The target is a MoaD family protein from Bacillales, with the sequence: MQIKVFANFREICGGKSVTLDLTPPQTVASVLDALIDQYPPMKEELFTEQKTLKPLVHVFVNGQNIIHLDGLKTKVESKDEIALFPPVAGG

The starting design is an 87-residue minibinder, with the sequence: LSILAQIALFYQELLRLRDLNDKRAARRTFKEFVRFVKRNAARITERELKGVELIAQFMEYRMGSDEEDYKELERIIERIRERLRRQ

This is the structural model for those sequences.
């Protein structure tokens, strides 16, 4: 599974994408948890202290924002593309 | 309205137009953004450039890199980056 990362996320992840070897079934939430296991600073970049997705972080599955899908519960497969976009000013 | 605030407003509009799948309006808004960056290029700070780069990357993701406005923005970004490096 490939996750595309942008802007300052590229600095944290050391590149434009992260490849995760994950066994189905997966959700956006479980994929992001695996990303955080590999790159721990991503936890504070993606989630509030209440473990909710930061509202100015944008997550796309195959080009669709997850707010129009099932949010963090959106099911994903190994062929799916996930893209993570940070806030402009981080706040 | 500050340069950084205007960058953030452009980004929010482009995200909204992505949600609507309105590529024509997105291209128009992106062209306006490129003009805005060009007018302000001498005053753009490193923090503001990171925001400009984010928008460029979002538009590449959405529309690809073959659009003339994208290529113009990348040239402007490189000039700003070189200016900041010399400081």
């Amino acid at each position: 599974m490939q996750i595309k990362v942008f802007a300052n996320f590229r600095e944290i992840c050391g590149g434009k994408s992260v490849t995760l070897d994950l066994t189905p079934p997966q959700t956006v939430a479980s994929v992001l948890d695996a990303l955080i296991d590999q790159y721990p600073p991503m936890k504070e970049e993606l989630f509030t202290e209440q473990k909710t997705l930061k509202p100015l972080v944008h997550v796309f599955v195959n080009g669709q924002n997850i707010i129009h899908l099932d949010g963090l519960k959106t099911k994903v497969e190994s062929k799916d593309e996930i893209a993570l976009f940070p806030p402009v000013a981080g706040g | 309205l500050s340069i950084l605030a205007q960058i953030a407003l452009f980004y929010q509009e482009l995200l909204r137009l992505r949600d609507l799948n309105d590529k024509r309006a997105a291209r128009r808004t992106f062209k306006e953004f490129v003009r805005f960056v060009k007018r302000n290029a001498a005053r753009i700070t490193e923090r503001e450039l990171k925001g400009v780069e984010l928008i460029a990357q979002f538009m590449e993701y959405r529309m690809g890199s073959d659009e003339e406005d994208y290529k113009e923005l990348e040239r402007i970004i490189e000039r700003i980056r070189e200016r900041l490096r010399r400081q």

The site combines target strand residues His58, Phe60, Ala83 and Phe85 with the Phe6–Ala7 loop, the region from Gly63 to His68, and the tail from Pro86 to Gly91. The structures and outcomes described here are computed rather than measured, and may not reflect real binding.

On helix 1 of the starting binder, Ala8 and Tyr11 lie against target Val88, and Tyr11 hydrogen-bonds to the backbone of target Pro86. Binder Leu15, Arg18 and Asp19 meet target His58, Phe60 and His68, respectively. On binder helix 3, Leu54, Gln57, Phe58 and Tyr61 cover a largely nonpolar surface, while Lys50 forms a salt bridge with target Glu11. Each step makes one substitution in the best design so far and is judged against that design.

The first step, Met63→Leu, likely brings no change in predicted binding. Neither side chain at this helix 3 position makes a lasting contact with the target, so the exchange of one nonpolar residue for another probably has little to act on. Met63 stays.

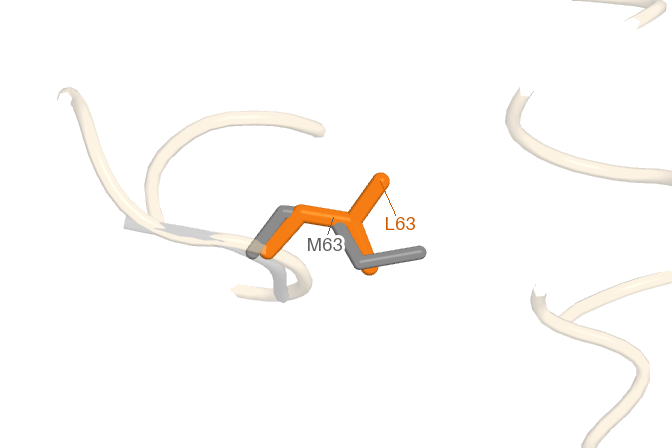
Binder Met63→Leu, with no target residue near enough to draw; close-ups show the old side chain in gray, the new one in orange and any target residues in blue. Only one of the repeated predictions is pictured each time, with dashes for its possible hydrogen bonds; only those that persist from model to model count as bonds in the text.

Against the target, the Asp19→Asn form is predicted to perform far worse than the starting design. The amide, on helix 1, stays against target His68 and adds a hydrogen bond to it, but binder Ala8 loses target Val88 and binder Tyr11 loses its bond to the backbone of target Pro86. The new bond may be a poor trade for the negative charge, and Asp19 is retained.

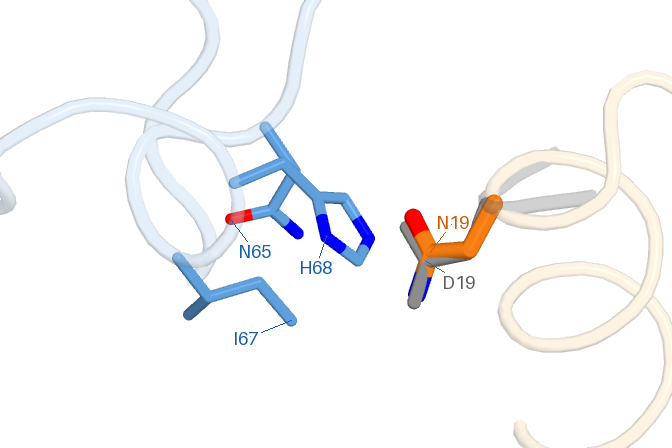
Binder Asp19→Asn, with target Asn65, Ile67 and His68.

Should Leu15→Phe be made, recognition of the target is expected to deteriorate sharply. The ring, on helix 1, keeps target His58 and reaches target Phe60, which binder Phe58 no longer touches. Binder Arg62 replaces Arg18 in bonding to the backbone of target Gly63, and binder Tyr11 loses its backbone bond. The larger side chain appears to crowd its neighbours, and it is not adopted.

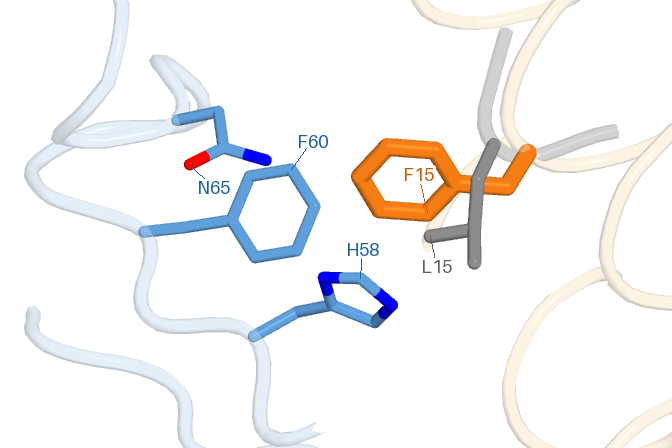
Binder Leu15→Phe, with target His58, Phe60 and Asn65.

The model indicates that Arg47→Lys leaves the interface about as strong as before. The arginine, on helix 3, only grazes target Ala89. Lysine keeps the charge but has no stable partner on the target, while binder Leu4 picks up Ala89. The starting design remains the best so far.

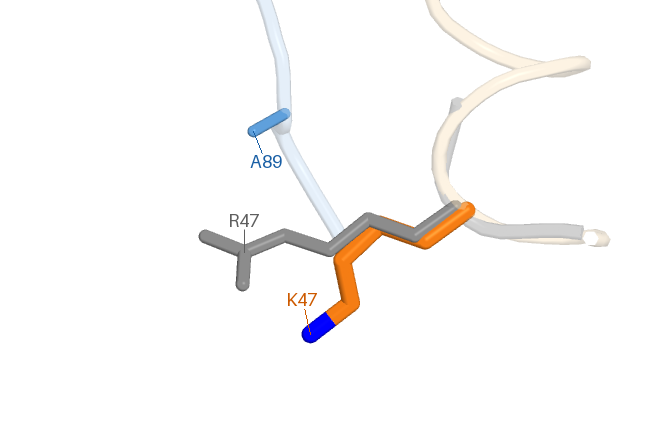
Binder Arg47→Lys, with target Ala89.

The Ile44→Met change is predicted to help binding. Neither residue at this binder loop position holds a contact with the target, yet on helix 1, Leu4 now meets target Gly90 and Ile7 meets target Val88. The flexible, unbranched methionine may let the helices settle differently against the target's tail. Met44 is carried forward.

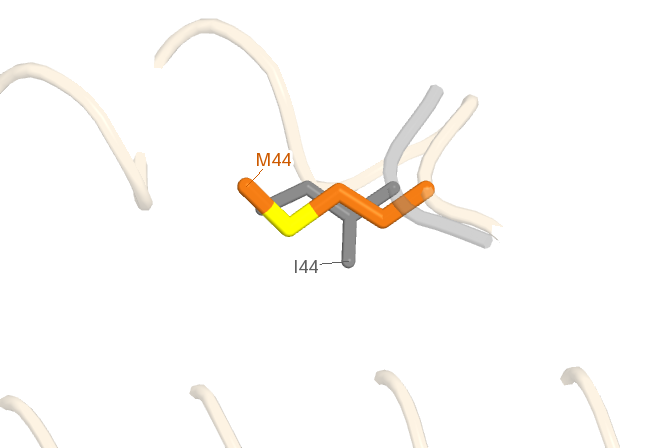
Binder Ile44→Met, with no target residue near enough to draw.

For Asp19→Asn, now made in the Met44 design, the prediction is much worse binding. Asparagine again rests against target His68, this time without a hydrogen bond. Binder Arg62 gains a salt bridge to target Glu81, and binder Leu4 loses target Gly90. The surrounding changes differ between the two attempts, which suggests the lost carboxylate as the common cause. Asp19 stays.

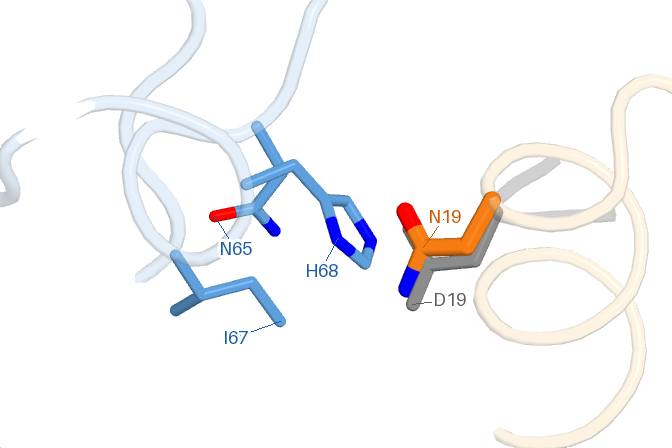
Binder Asp19→Asn, with target Asn65, Ile67 and His68.

The Gln57→Phe form performs far worse in the prediction than the best design so far. Glutamine on helix 3 lies against target Phe6 and Arg10 and hydrogen-bonds to the backbone of target Ala7. The variant cannot be placed reliably on the target, so its contacts are unknown. A bulky ring that cannot make the backbone bond is a plausible cause, and Gln57 is kept.

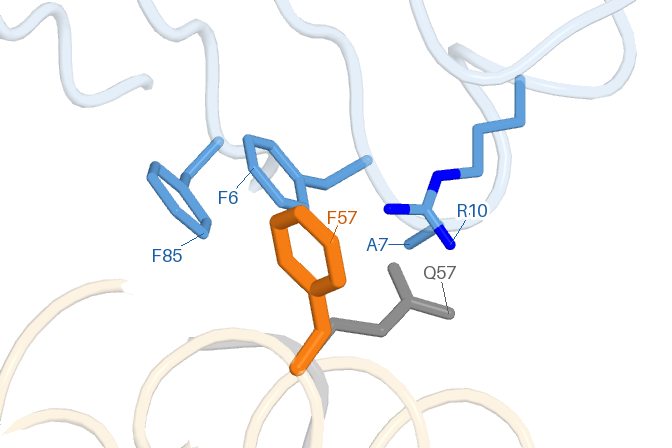
Binder Gln57→Phe, laid onto the earlier design's pose, with target Phe6, Ala7, Arg10 and Phe85.

If Leu54→Val is made, modelled recognition of the target deteriorates greatly. Leucine on helix 3 spans target Ala7, Pro86 and Val88, whereas the shorter valine reaches only Val88. Binder Ile7 and Ala8 also lose Val88, and a new hydrogen bond from binder Asp19 to target His68 does not compensate. Leu54 seems to help seat the target's tail, and it stays.

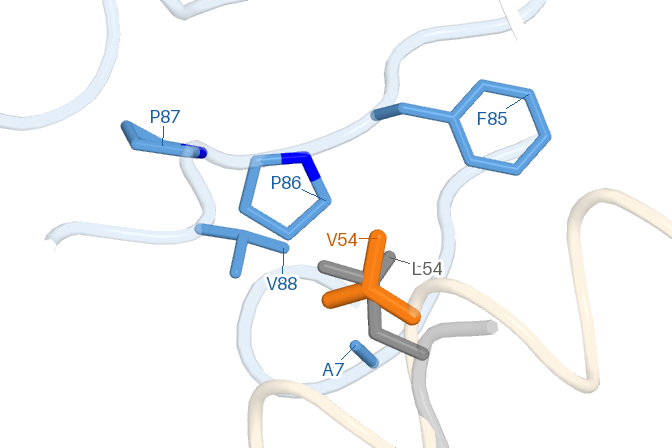
Binder Leu54→Val, with target Ala7, Phe85, Pro86, Pro87 and Val88.

According to the model, Glu46→Ala greatly weakens the interface. Neither residue at this helix 3 position engages the target consistently, and the only difference elsewhere is an added contact between binder Tyr61 and target Glu81. The contacts do not explain this result. Glu46 is retained.

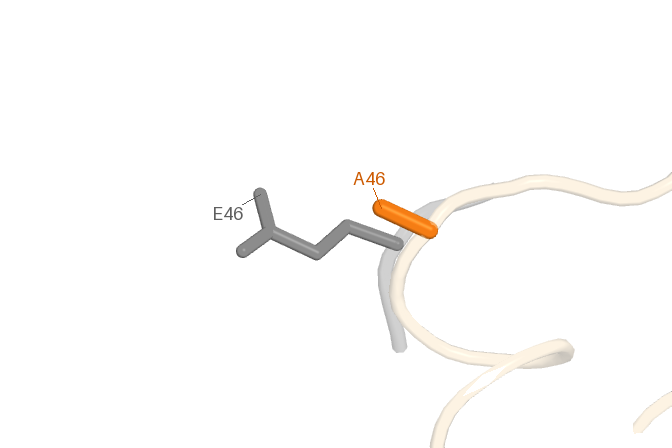
Binder Glu46→Ala, with no target residue near enough to draw.

The Leu54→Trp change is expected to hurt binding severely. Where leucine fits among target Ala7, Pro86 and Val88, tryptophan yields no dependable bound arrangement. With valine apparently too short and tryptophan probably too bulky, this space seems to require a close match in size. Leu54 remains.

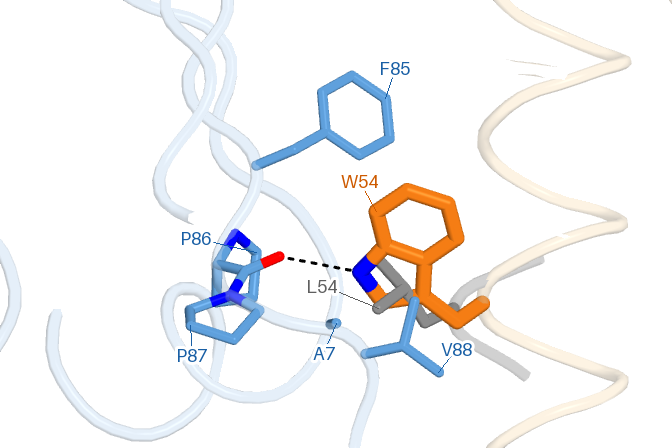
Binder Leu54→Trp, laid onto the earlier design's pose, with target Ala7, Phe85, Pro86, Pro87 and Val88.

In short, the Gln12→Leu variant is predicted to bind much worse. Glutamine on helix 1 brushes target Leu56 and His58, while leucine keeps only the faint contact with Leu56. That difference is small for so large an effect, but the histidine may favor a polar neighbour here. The substitution is dropped.

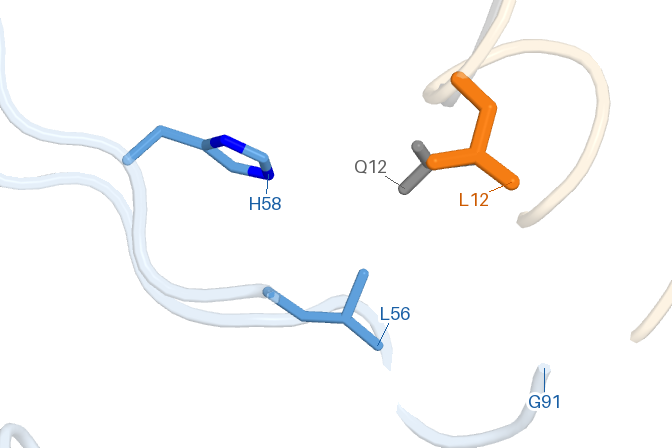
Binder Gln12→Leu, with target Leu56, His58 and Gly91.

Against the target, the Leu15→Val form is computed to perform better than the best design so far. Valine still rests on target His58, while binder Asp19 gains a hydrogen bond to target Asn65 and binder Arg62 reaches target Phe60. Binder Leu4 loses target Gly90, and binder Arg18 loses its bond to target Gly63. Together with the phenylalanine result, this suggests that a compact side chain here lets neighbouring residues approach the target. Val15 is carried forward with Met44.

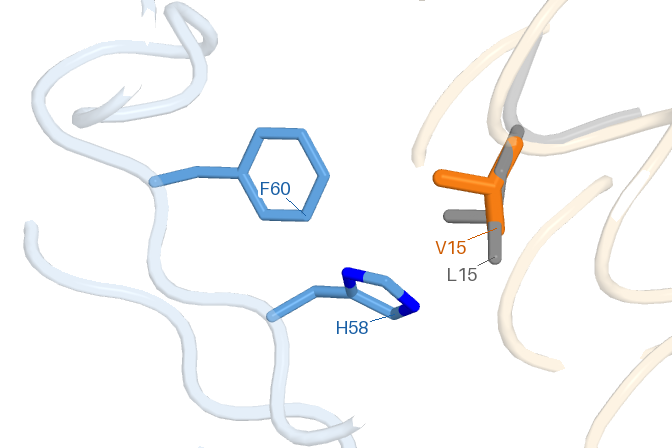
Binder Leu15→Val, with target His58 and Phe60.

Should Gln12→Glu be made, recognition is expected to improve. Glutamine in this design only skims target Leu56, whereas glutamate settles against it and hydrogen-bonds to target His58. A carboxylate is a good acceptor for a histidine ring NH, an interaction that leucine cannot offer and that may account for the gain. Glu12 joins Val15 and Met44.

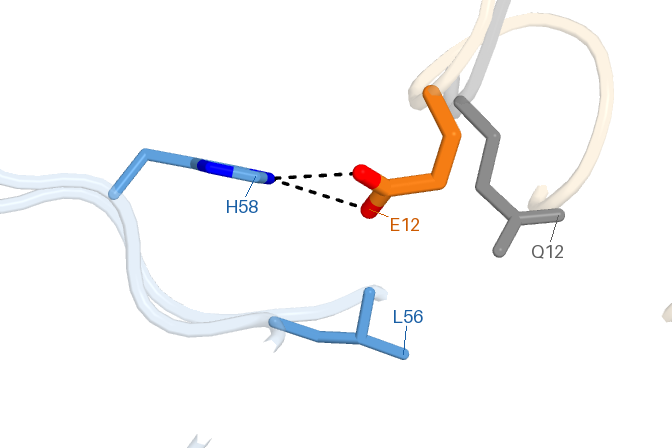
Binder Gln12→Glu, with target Leu56 and His58.

In the model, Tyr11→Phe leaves the strength of the interface about the same. Tyrosine on helix 1 lies against target His58, Pro87 and Val88 and bonds to the Pro86 backbone. Phenylalanine gives up that bond and exchanges Pro87 for target Phe85, while binder Arg62 loses target Phe60. The ring appears to matter more than the hydroxyl. Tyr11 stays.

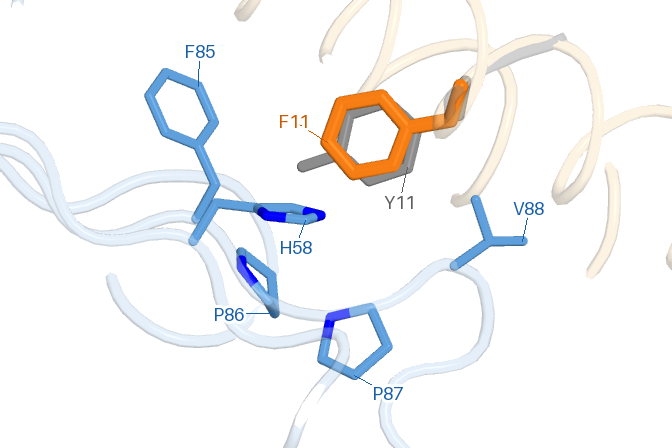
Binder Tyr11→Phe, with target His58, Phe85, Pro86, Pro87 and Val88.

The Ala26→Leu change is neutral for predicted binding. The position lies on helix 2, and neither alanine nor the bulkier leucine finds a steady partner on the target. Ala26 is kept.

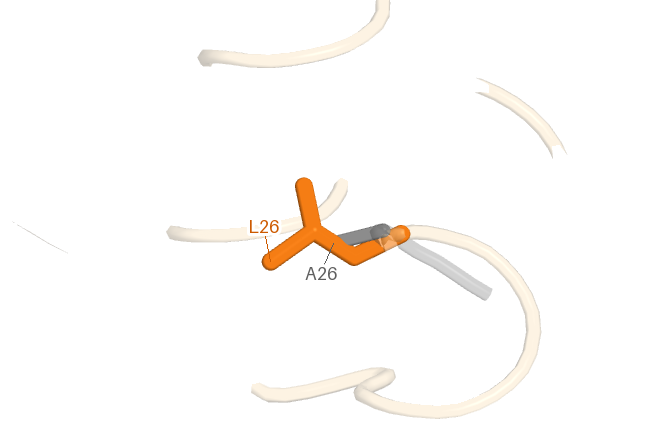
Binder Ala26→Leu, with no target residue near enough to draw.

For Phe10→Tyr, the expectation is no change in binding. Although the position is on helix 1, neither ring engages the target, and the new hydroxyl adds no bond across the interface. Phe10 stays.

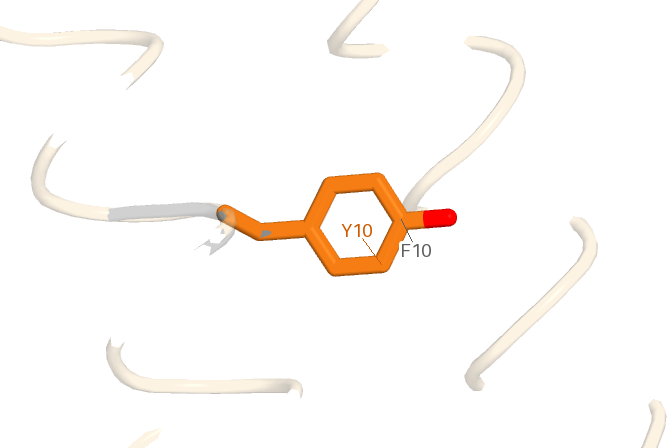
Binder Phe10→Tyr, with no target residue near enough to draw.

The Arg62→Glu form is predicted to perform on a par with the best design so far. Arginine on helix 3 lies against target Phe60 and bonds to the backbone of target Gly63, and glutamate does neither. Binder Arg18 takes over both interactions, which may explain why the charge reversal is tolerated. Arg62 is retained.

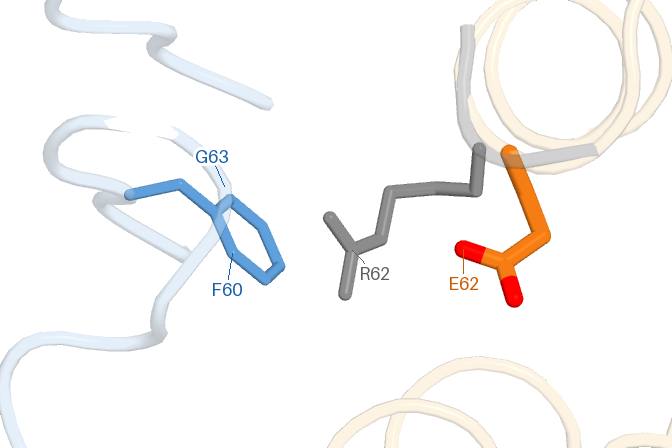
Binder Arg62→Glu, with target Phe60 and Gly63.

If Ile7→Val is made, modelled recognition continues essentially unaltered. The shorter side chain on helix 1 still reaches target Val88, although binder Arg62 loses target Phe60. The extra methyl group seems dispensable, but removing it brings no gain, and Ile7 stays.

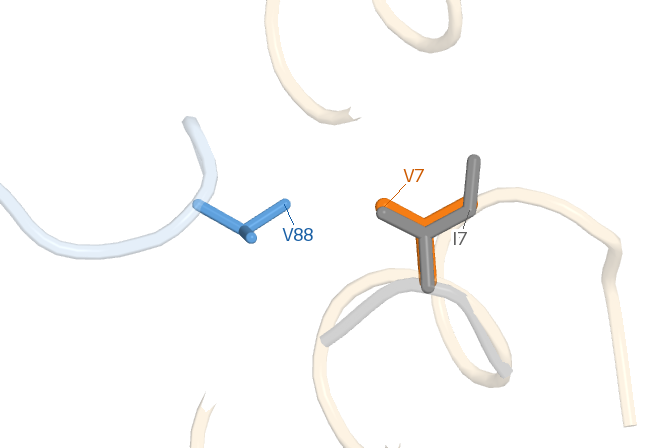
Binder Ile7→Val, with target Val88.

The best design overall carries Gln12→Glu + Leu15→Val + Ile44→Met. It is predicted to bind far better than the start, with a confidently modelled interface. Its sequence is: LSILAQIALFYEELVRLRDLNDKRAARRTFKEFVRFVKRNAARMTERELKGVELIAQFMEYRMGSDEEDYKELERIIERIRERLRRQ

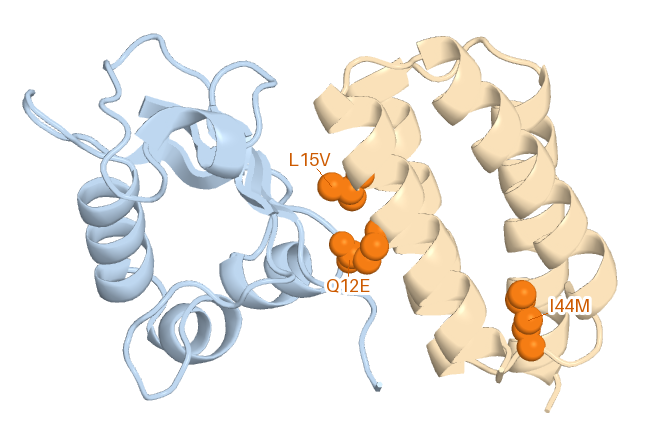
The final complex, with the target in pale blue, the binder in pale orange and the side chains that differ from the start as orange spheres.

The predictions favor a binder that pairs closely fitted nonpolar side chains with well-placed polar ones. On helix 3, they favor leucine at 54 among target Ala7, Pro86 and Val88, and glutamine at 57 for the Ala7 backbone. Binder Phe58 and Tyr61 together cover target Phe6, Phe60 and Phe85, although neither is varied here. On helix 1, the predictions favor glutamate at 12 and a compact valine at 15 beside target His58, and aspartate at 19 beside target Asn65 and His68. Tyrosine or phenylalanine serves at 11, and isoleucine or valine at 7, against target Val88. An arginine at either 18 or 62 can reach target Phe60 and Gly63.

The predictions disfavor large rings at binder positions 15, 54 and 57, valine at 54, leucine at 12 and a neutral amide at 19. They also favor methionine over isoleucine at 44 and glutamate over alanine at 46, so a position without target contacts cannot be assumed free to change.